# Editing a minibinder against a Silvimonas membrane protein

The target is a putative membrane protein from Silvimonas, and the sequence used here may be one domain of it. The binder is a helical miniprotein of 63 residues. All structures and binding effects described here are predicted by computation, and none has been measured.

Target sequence: MNCSPILLRTPGRLLLQCVLQGALVLAQPTVCLADSAASSTATQTPLAPRETAFMDSAARANLAEIRLGQLMLQRSTVAEVKFFARRMVEEHQTNLDGLNQLAAQKGARLPDDLSVADKQLYDRLSKLGSPQLEHDYMGIAGLKGHLDAQKLFQTYLQDGKDKDLLSYAQMTLPTINDHLEMARHMLANTRSE

Starting design: QIFPNEEEAKKAYKYLSKLKKLREKGKLSLEEALSKIRAKGYKEKWNQMFIEFAEEVLRSIKA

A model of the two together, with the target as the first chain:
């Protein structure tokens, strides 16, 4: 029996034939179809080392900024730093969610925890009081972390080959640049006081 | 890009620093500080994120 699927879904089905076992392929917009003969198949080519390294490094960077930002929201009483940290948690979570979605589409697995070095950094900061806590956070996570991220993303935009990761990097780099700009001026104004 | 160039960013952060100091010294009320940052930001067309940042900073000072 038919249903009225037009009201529930968009059309747009292609039937492609590929018999290889592989990762999920990006689909086109789909119509509400019961048993569309989506012969899907796509053999997903393994990501090259450059792409894997970029994804791993980007995931680690986002995780570090989220966790260090959360620490500052819990421990700092300095309004400037808490404002910055709140943006770090929110915007790096958005960046990480986008990266996780791409990883799932490509059958790649990302780091889901801090590196050993970043755990050690977190622990060291967690033992500091003010003002050293805020100064070290802004210098390490604010400035150095974003300089490193800027270089990572610019290098991938120059040398990368994966269309989806290039688009991700192009859309994300402006946010990294904004964070870096803010951290640089926050540190400069603190010193000139 | 929050500001169009380094010079505009320095001007904005320096202006906020001045208001912050006046607030800390009890020489500027919160209402006056907020009015000043909003008027300056409007005249200079400062990014809204910076204005929100500046207002949160100025509100945090107990003077």
């Amino acid at each position: 029996m038919n249903c009225s699927p037009i009201l529930l879904r968009t059309p747009g089905r292609l039937l492609l034939q590929c018999v290889l076992q592989g990762a999920l392929v990006l689909a086109q917009p789909t119509v509400c179809l019961a048993d569309s003969a989506a012969s899907s198949t796509a053999t997903q080519t393994p990501l090259a080392p450059r792409e894997t390294a970029f994804m791993d490094s980007a995931a680690r960077a986002n995780l570090a900024e989220i966790r260090l930002g959360q620490l500052m929201l819990q421990r700092s009483t300095v309004a400037e730093v808490k404002f910055f940290a709140r943006r770090m948690v929110e915007e790096h979570q958005t960046n990480l969610d986008g990266l996780n979605q791409l990883a799932a589409q490509k059958g790649a697995r990302l780091p889901d925890d801090l590196s050993v070095a970043d755990k050690q950094l977190y622990d060291r900061l967690s033992k500091l009081g003010s003002p050293q806590l805020e100064h070290d956070y802004m210098g390490i996570a604010g400035l150095k972390g974003h300089l490193d991220a800027q270089k990572l993303f610019q290098t991938y935009l120059q040398d990368g080959k994966d269309k989806d990761l290039l688009s991700y990097a192009q859309m994300t780099l402006p946010t990294i640049n904004d964070h870096l700009e803010m951290a640089r001026h926050m540190l400069a104004n603190t010193r000139s006081e | 890009q929050i500001f169009p160039n380094e010079e505009e960013a320095k001007k904005a952060y320096k202006y906020l620093s001045k208001l912050k100091k006046l607030r800390e010294k009890g020489k500027l009320s919160l209402e006056e500080a907020l009015s000043k940052i909003r008027a300056k930001g409007y005249k200079e067309k400062w990014n809204q994120m910076f204005i929100e940042f500046a207002e949160e900073v100025l509100r945090s000072i107990k003077a």

The binder lies across two helical stretches of the target, one running from A79 to R87 and the other from D178 to N189. Its N-terminal residues Q1, I2 and F3 make backbone hydrogen bonds to target D178 and E181. Along binder helix 1, E6, A9 and Y13 gather around target H185, while K20 pairs with target E80. Binder helix 3 sets M49, E52, F53, E56 and V57 against a patch centred on target F83.

Each variant is made from the running best, initially the starting design, and compared with it. Edits always name binder positions.

## Helix 3 and the surface around F83

The first edit is E52L, which replaces a helix 3 glutamate that rests against target F83. The variant is a much poorer predicted binder. L52 still touches F83, so the contacts do not explain the drop. Leucine ordinarily suits an aromatic neighbour, but the glutamate may offer something more, such as a favourable charge near the target's arginines.

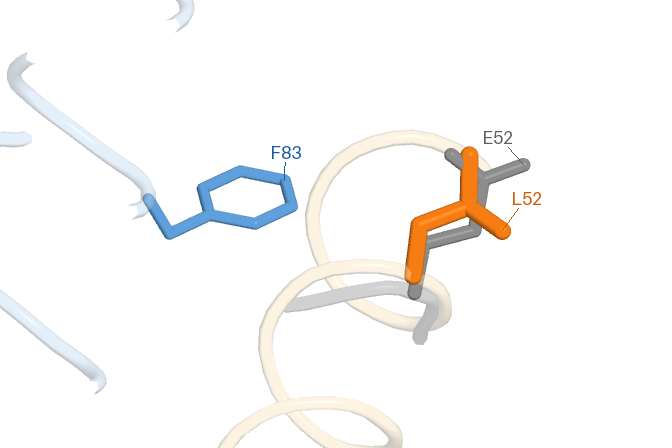
E52L beside target F83, with the old side chain in gray, the new one in orange and the target's residues in blue. Here and below, any dashes link polar atoms that lie close in one sampled model; the description keeps to bonds found in a majority of the models.

The next variant combines E52L with R23M. Binder E52 lies on F83, whereas R23, in helix 1, has no lasting contact with the target. Predicted binding is again far poorer, and the complex cannot be modelled with confidence. Since E52L is costly by itself, this says little about R23M.

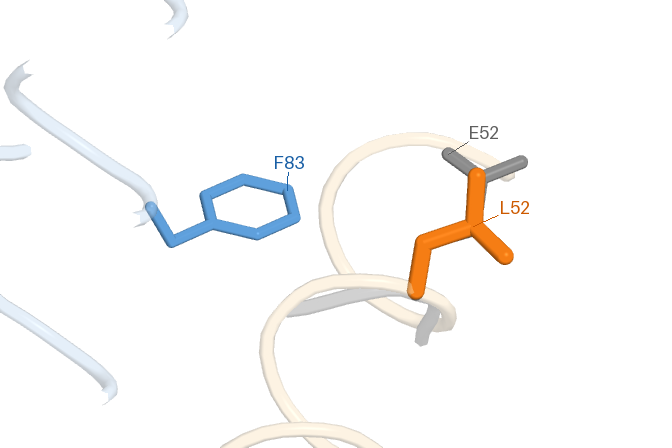
E52L shown with target F83.

Y13E and F53K together exchange aromatic side chains for charged ones. Binder Y13 leans on target H185 and N189, and F53 nestles among E80, F83, M182 and M186. The result is a much poorer predicted binder, with no reliable placement on the target. Putting lysine among largely nonpolar neighbours is probably expensive, though its effect cannot be separated from that of Y13E.

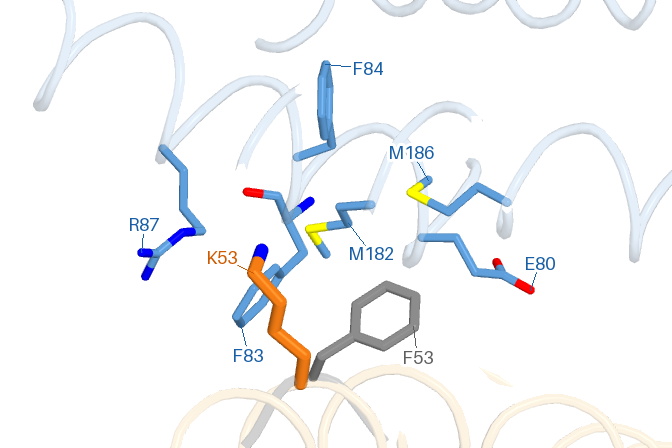
F53K, with the variant laid onto the earlier design's pose, among target E80, F83, F84, R87, M182 and M186.

## The loop before helix 3 and the interface margins

K45R changes a loop lysine that makes no persistent contact with the target. Predicted binding is essentially unchanged. The arginine also stays clear of the target, and keeping the same charge outside the interface plausibly alters little. The starting design remains the running best.

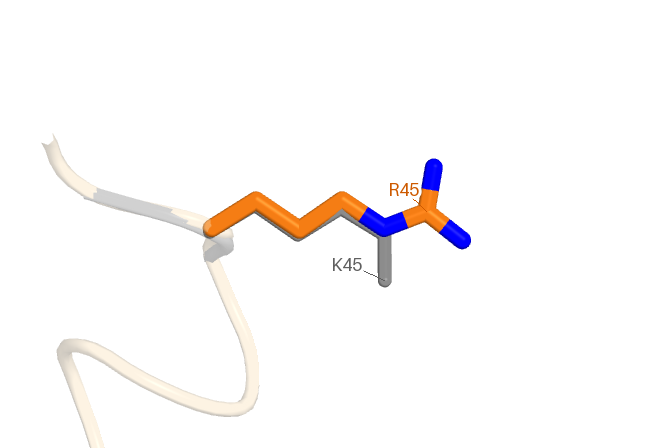
K45R, with no target residue near enough to draw.

Another variant pairs E44K, at a loop position that does not engage the target, with E52L, at the glutamate against F83. It is a far poorer predicted binder. K44 finds no partner, and L52 stays on F83. E52L could account for the loss, so the effect of reversing the charge at position 44 is unknown.

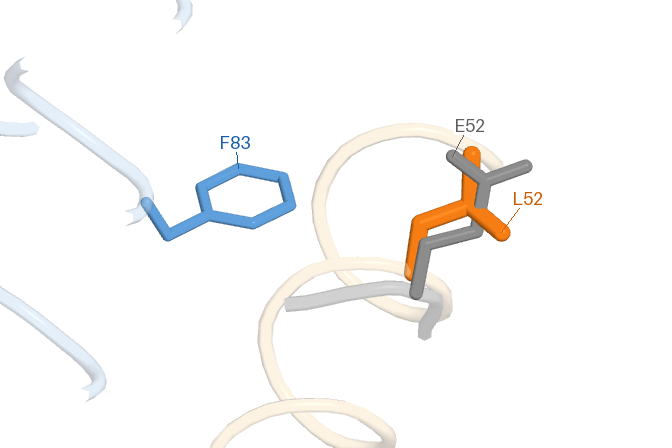
E52L next to target F83.

K14L replaces a helix 1 lysine that has no regular partner on the target. This gives a much poorer predicted binder, although the leucine makes no steady contact either. The interface offers no explanation. Lysine may simply suit this part of the binder's own surface better.

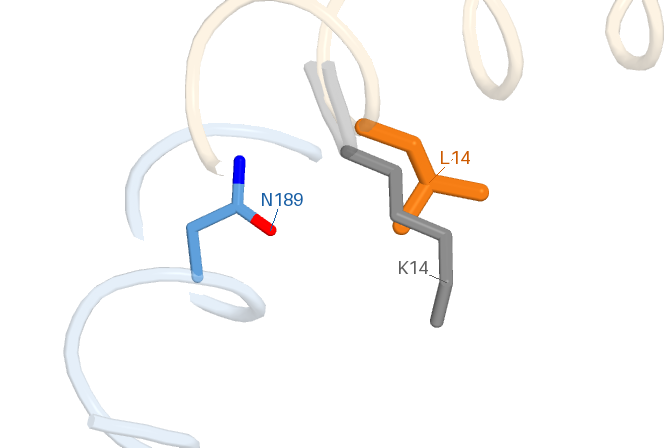
K14L, with target N189 nearby.

In helix 3, S60N enlarges a serine that only grazes target A79. The variant is a considerably poorer predicted binder. N60 now sits against A79, but elsewhere the salt bridge from binder E6 to target R184 disappears. The larger side chain may nudge the binder enough to disturb that pairing, so an added contact need not be a net gain.

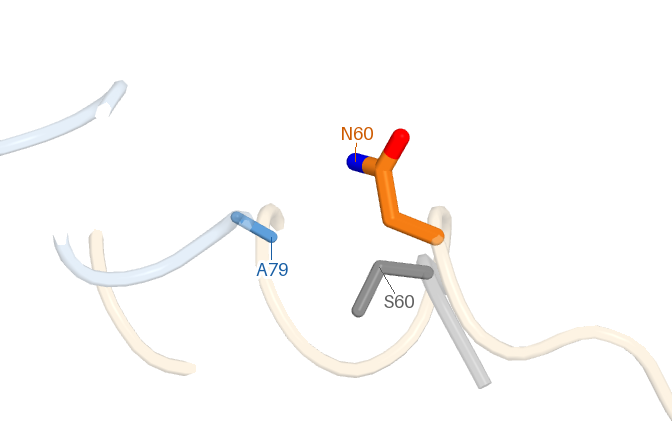
S60N beside target A79.

N47E puts a negative charge in the loop, where the asparagine has no stable contact with the target. Predicted binding falls sharply, and the binder's position becomes uncertain. No direct interaction accounts for this. Asparagine often helps shape turns and helix starts, and it may play such a role here.

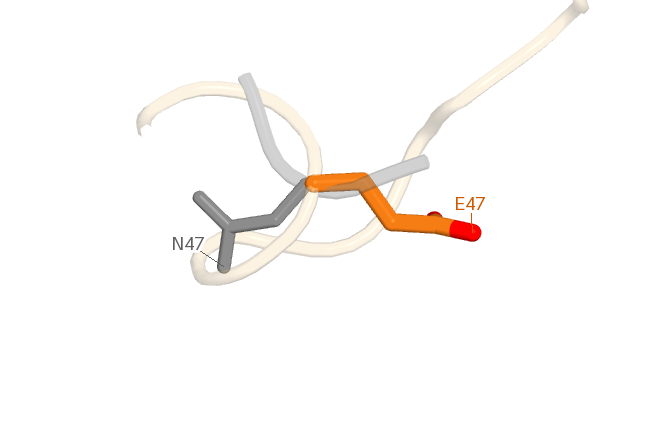
N47E, with no target residue within drawing range.

E6A and V57I are tried together. Binder E6 forms a salt bridge with target R184 and a hydrogen bond with H185, while V57 touches target E80. The combination is a much poorer predicted binder and has no dependable modelled arrangement. Alanine cannot make the glutamate's polar interactions, and isoleucine might crowd E80, but neither edit is isolated.

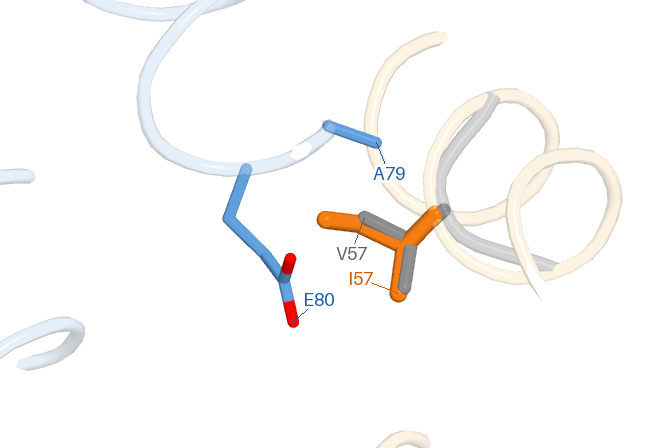
V57I, with the variant laid onto the earlier design's pose, near target A79 and E80.

E44G removes the side chain of the loop glutamate that has no steady hold on the target. This variant is a better predicted binder and becomes the running best. G44 does not engage the target itself, but binder F3 now reaches target H185, and Y13 reaches M186. Glycine allows backbone angles that are difficult for other residues, so it may let the loop relax and the binder settle differently.

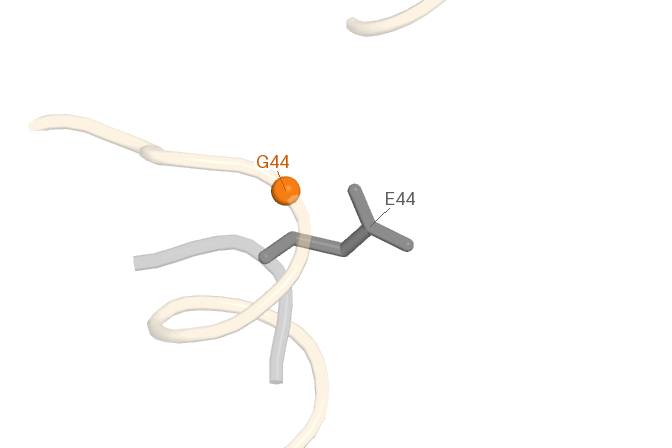
E44G, with no target residue close enough to show.

## The N-terminus and helix 1

With G44 carried forward, Q1W puts a bulky ring on the first residue, whose backbone hydrogen-bonds to target D178. It makes for a far poorer predicted binder. W1 keeps that bond and lies against target M182 and H185, and binder M49 gains contact with F83. However, I2 and F3 lose their backbone hydrogen bonds to target E181, and I2 leaves M182. The tryptophan seems to win its place by displacing its neighbours.

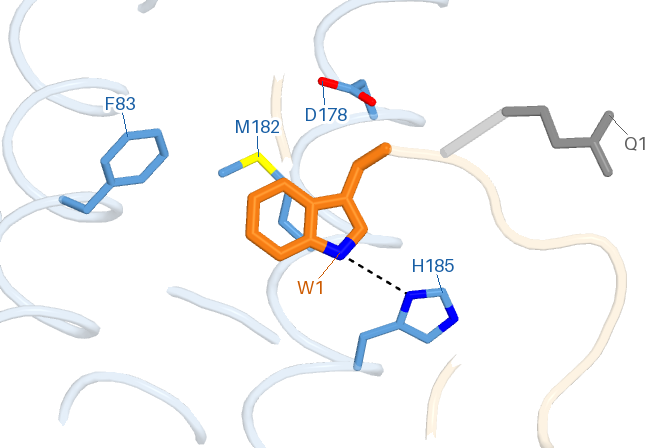
Q1W, with the old binder laid onto the new pose, and target F83, D178, M182 and H185.

E6L changes only the glutamate that bonds with target R184 and H185. The variant is a much poorer predicted binder, and its placement is unreliable. Like alanine, leucine offers neither a charge nor a side-chain hydrogen bond acceptor. The likely reading is that this position needs polar chemistry, which nonpolar bulk cannot replace.

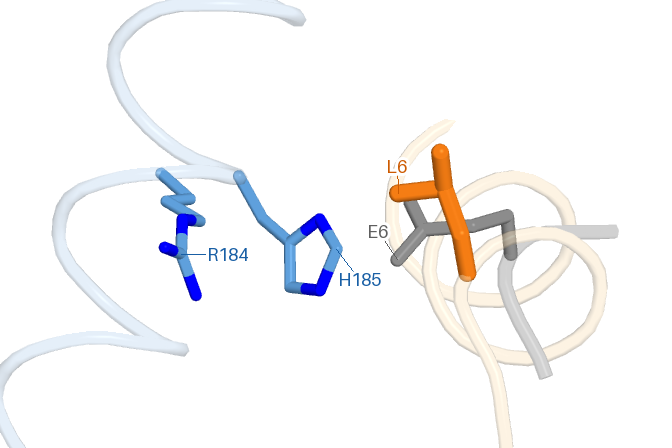
E6L facing target R184 and H185.

K20R is a conservative swap at the lysine that forms a salt bridge with target E80. Predicted binding is far poorer. R20 keeps the salt bridge, so the contacts leave the loss unexplained. Arginine's broader tip may fit less comfortably here than lysine's.

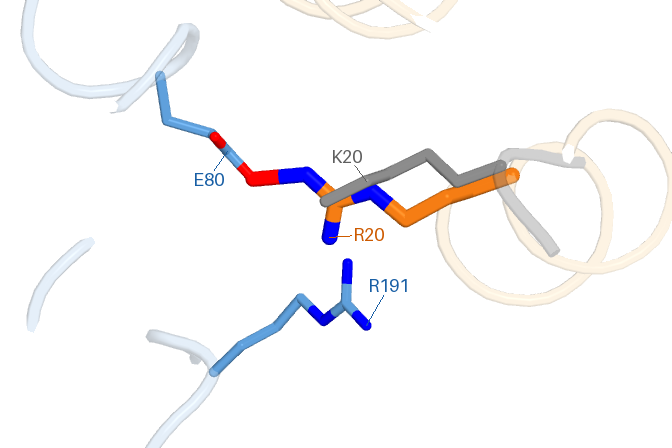
K20R with target E80 and R191.

R23M and K45R now come together, at helix 1 and loop positions that both lack a steady target contact. The pair yields a better predicted binder and joins G44 in the running best. Neither new side chain engages the target. Elsewhere, binder K10 gains contact with target H185 and M49 with F83, while F3 leaves H185 and Y13 leaves M186 and N189.

The benefit therefore appears indirect, perhaps a small reseating of the binder. K45R alone was neutral, but that was before E44G, and R23M is never tested alone, so neither edit can take the credit.

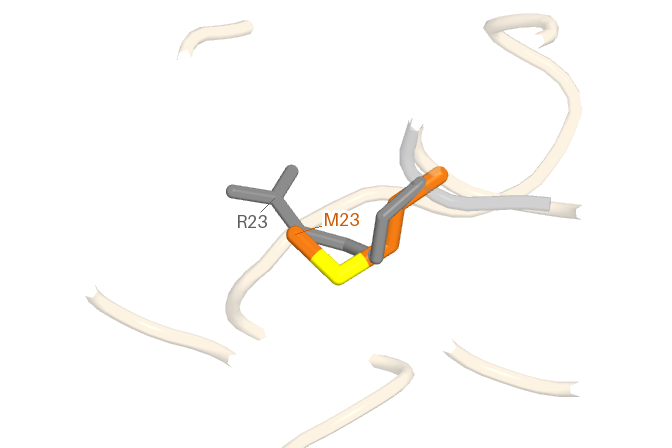
R23M, with the old binder laid onto the new pose and no target residue near enough to draw.

## Side chains facing H185 and R87

A9M and M49R alter both of the binder's contact helices. The small A9 sits against target H185, and M49 lies on F83, R87 and M182. This variant is a much poorer predicted binder.

The binder shifts, with M9 now against target N177, D178 and E181. R49 forms salt bridges with target E91 and D178. It also touches R87 and makes a backbone hydrogen bond to it, which brings like charges close together. Binder Y13 picks up D178, E181 and M182, but Q1 loses its backbone bond to D178 and I2 lets go of E181. The new interactions apparently fail to repay the lost fit, and either edit could be driving the move.

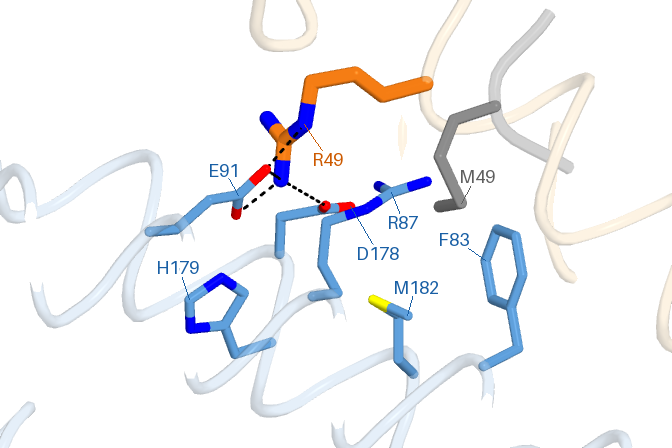
M49R among target F83, R87, E91, D178, H179 and M182.

Y13E, this time alone, replaces the tyrosine that rests on target H185 in the running best. The outcome is a far poorer predicted binder whose position on the target cannot be confidently assigned. Glutamate probably cannot supply the broad, flat surface that tyrosine presents to the histidine. This edit may also have contributed to the earlier loss alongside F53K.

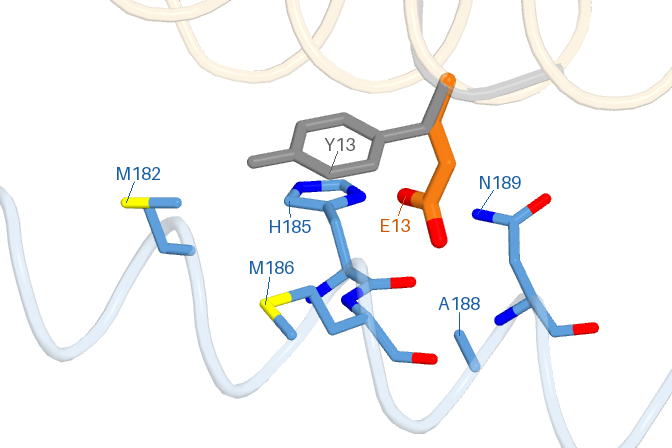
Y13E, with the variant laid onto the earlier design's pose, near target M182, H185, M186, A188 and N189.

## The interface as a whole

The best design overall carries R23M, E44G and K45R. It is a better predicted binder than the starting design, and its interface is modelled with confidence.

Final design: QIFPNEEEAKKAYKYLSKLKKLMEKGKLSLEEALSKIRAKGYKGRWNQMFIEFAEEVLRSIKA

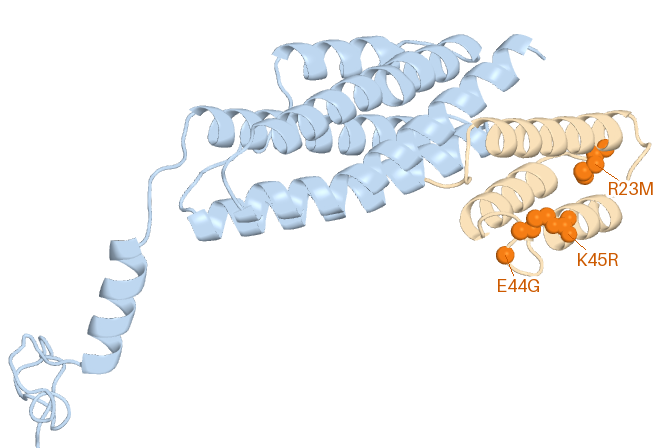
The whole final complex, with the target in pale blue, the binder in pale orange and the side chains that differ from the start as orange spheres.

The predictions favor keeping the original contact residues. At the N-terminus, that means leaving the backbone of positions 1 to 3 free to bond with target D178 and E181. On helix 1, they favor glutamate at 6 for target R184 and H185, tyrosine at 13 against H185, and lysine at 20 opposite E80. On helix 3, they favor glutamate over leucine at 52 and a small serine at 60, while E56 retains its salt bridge to target R86. A small residue at 9 and nonpolar M49, F53 and V57 also look suitable, though these positions are changed only in combinations.

The predictions disfavor a bulky ring at position 1, nonpolar residues at 6, an acid at 13, and probably positive charge in the patch around target F83 and M182. The modelled gains come from outside the contact surface, through glycine at 44 and the pairing of M23 with R45. Even there the choice is narrow, since K14 and N47 are both preferred to the replacements tried.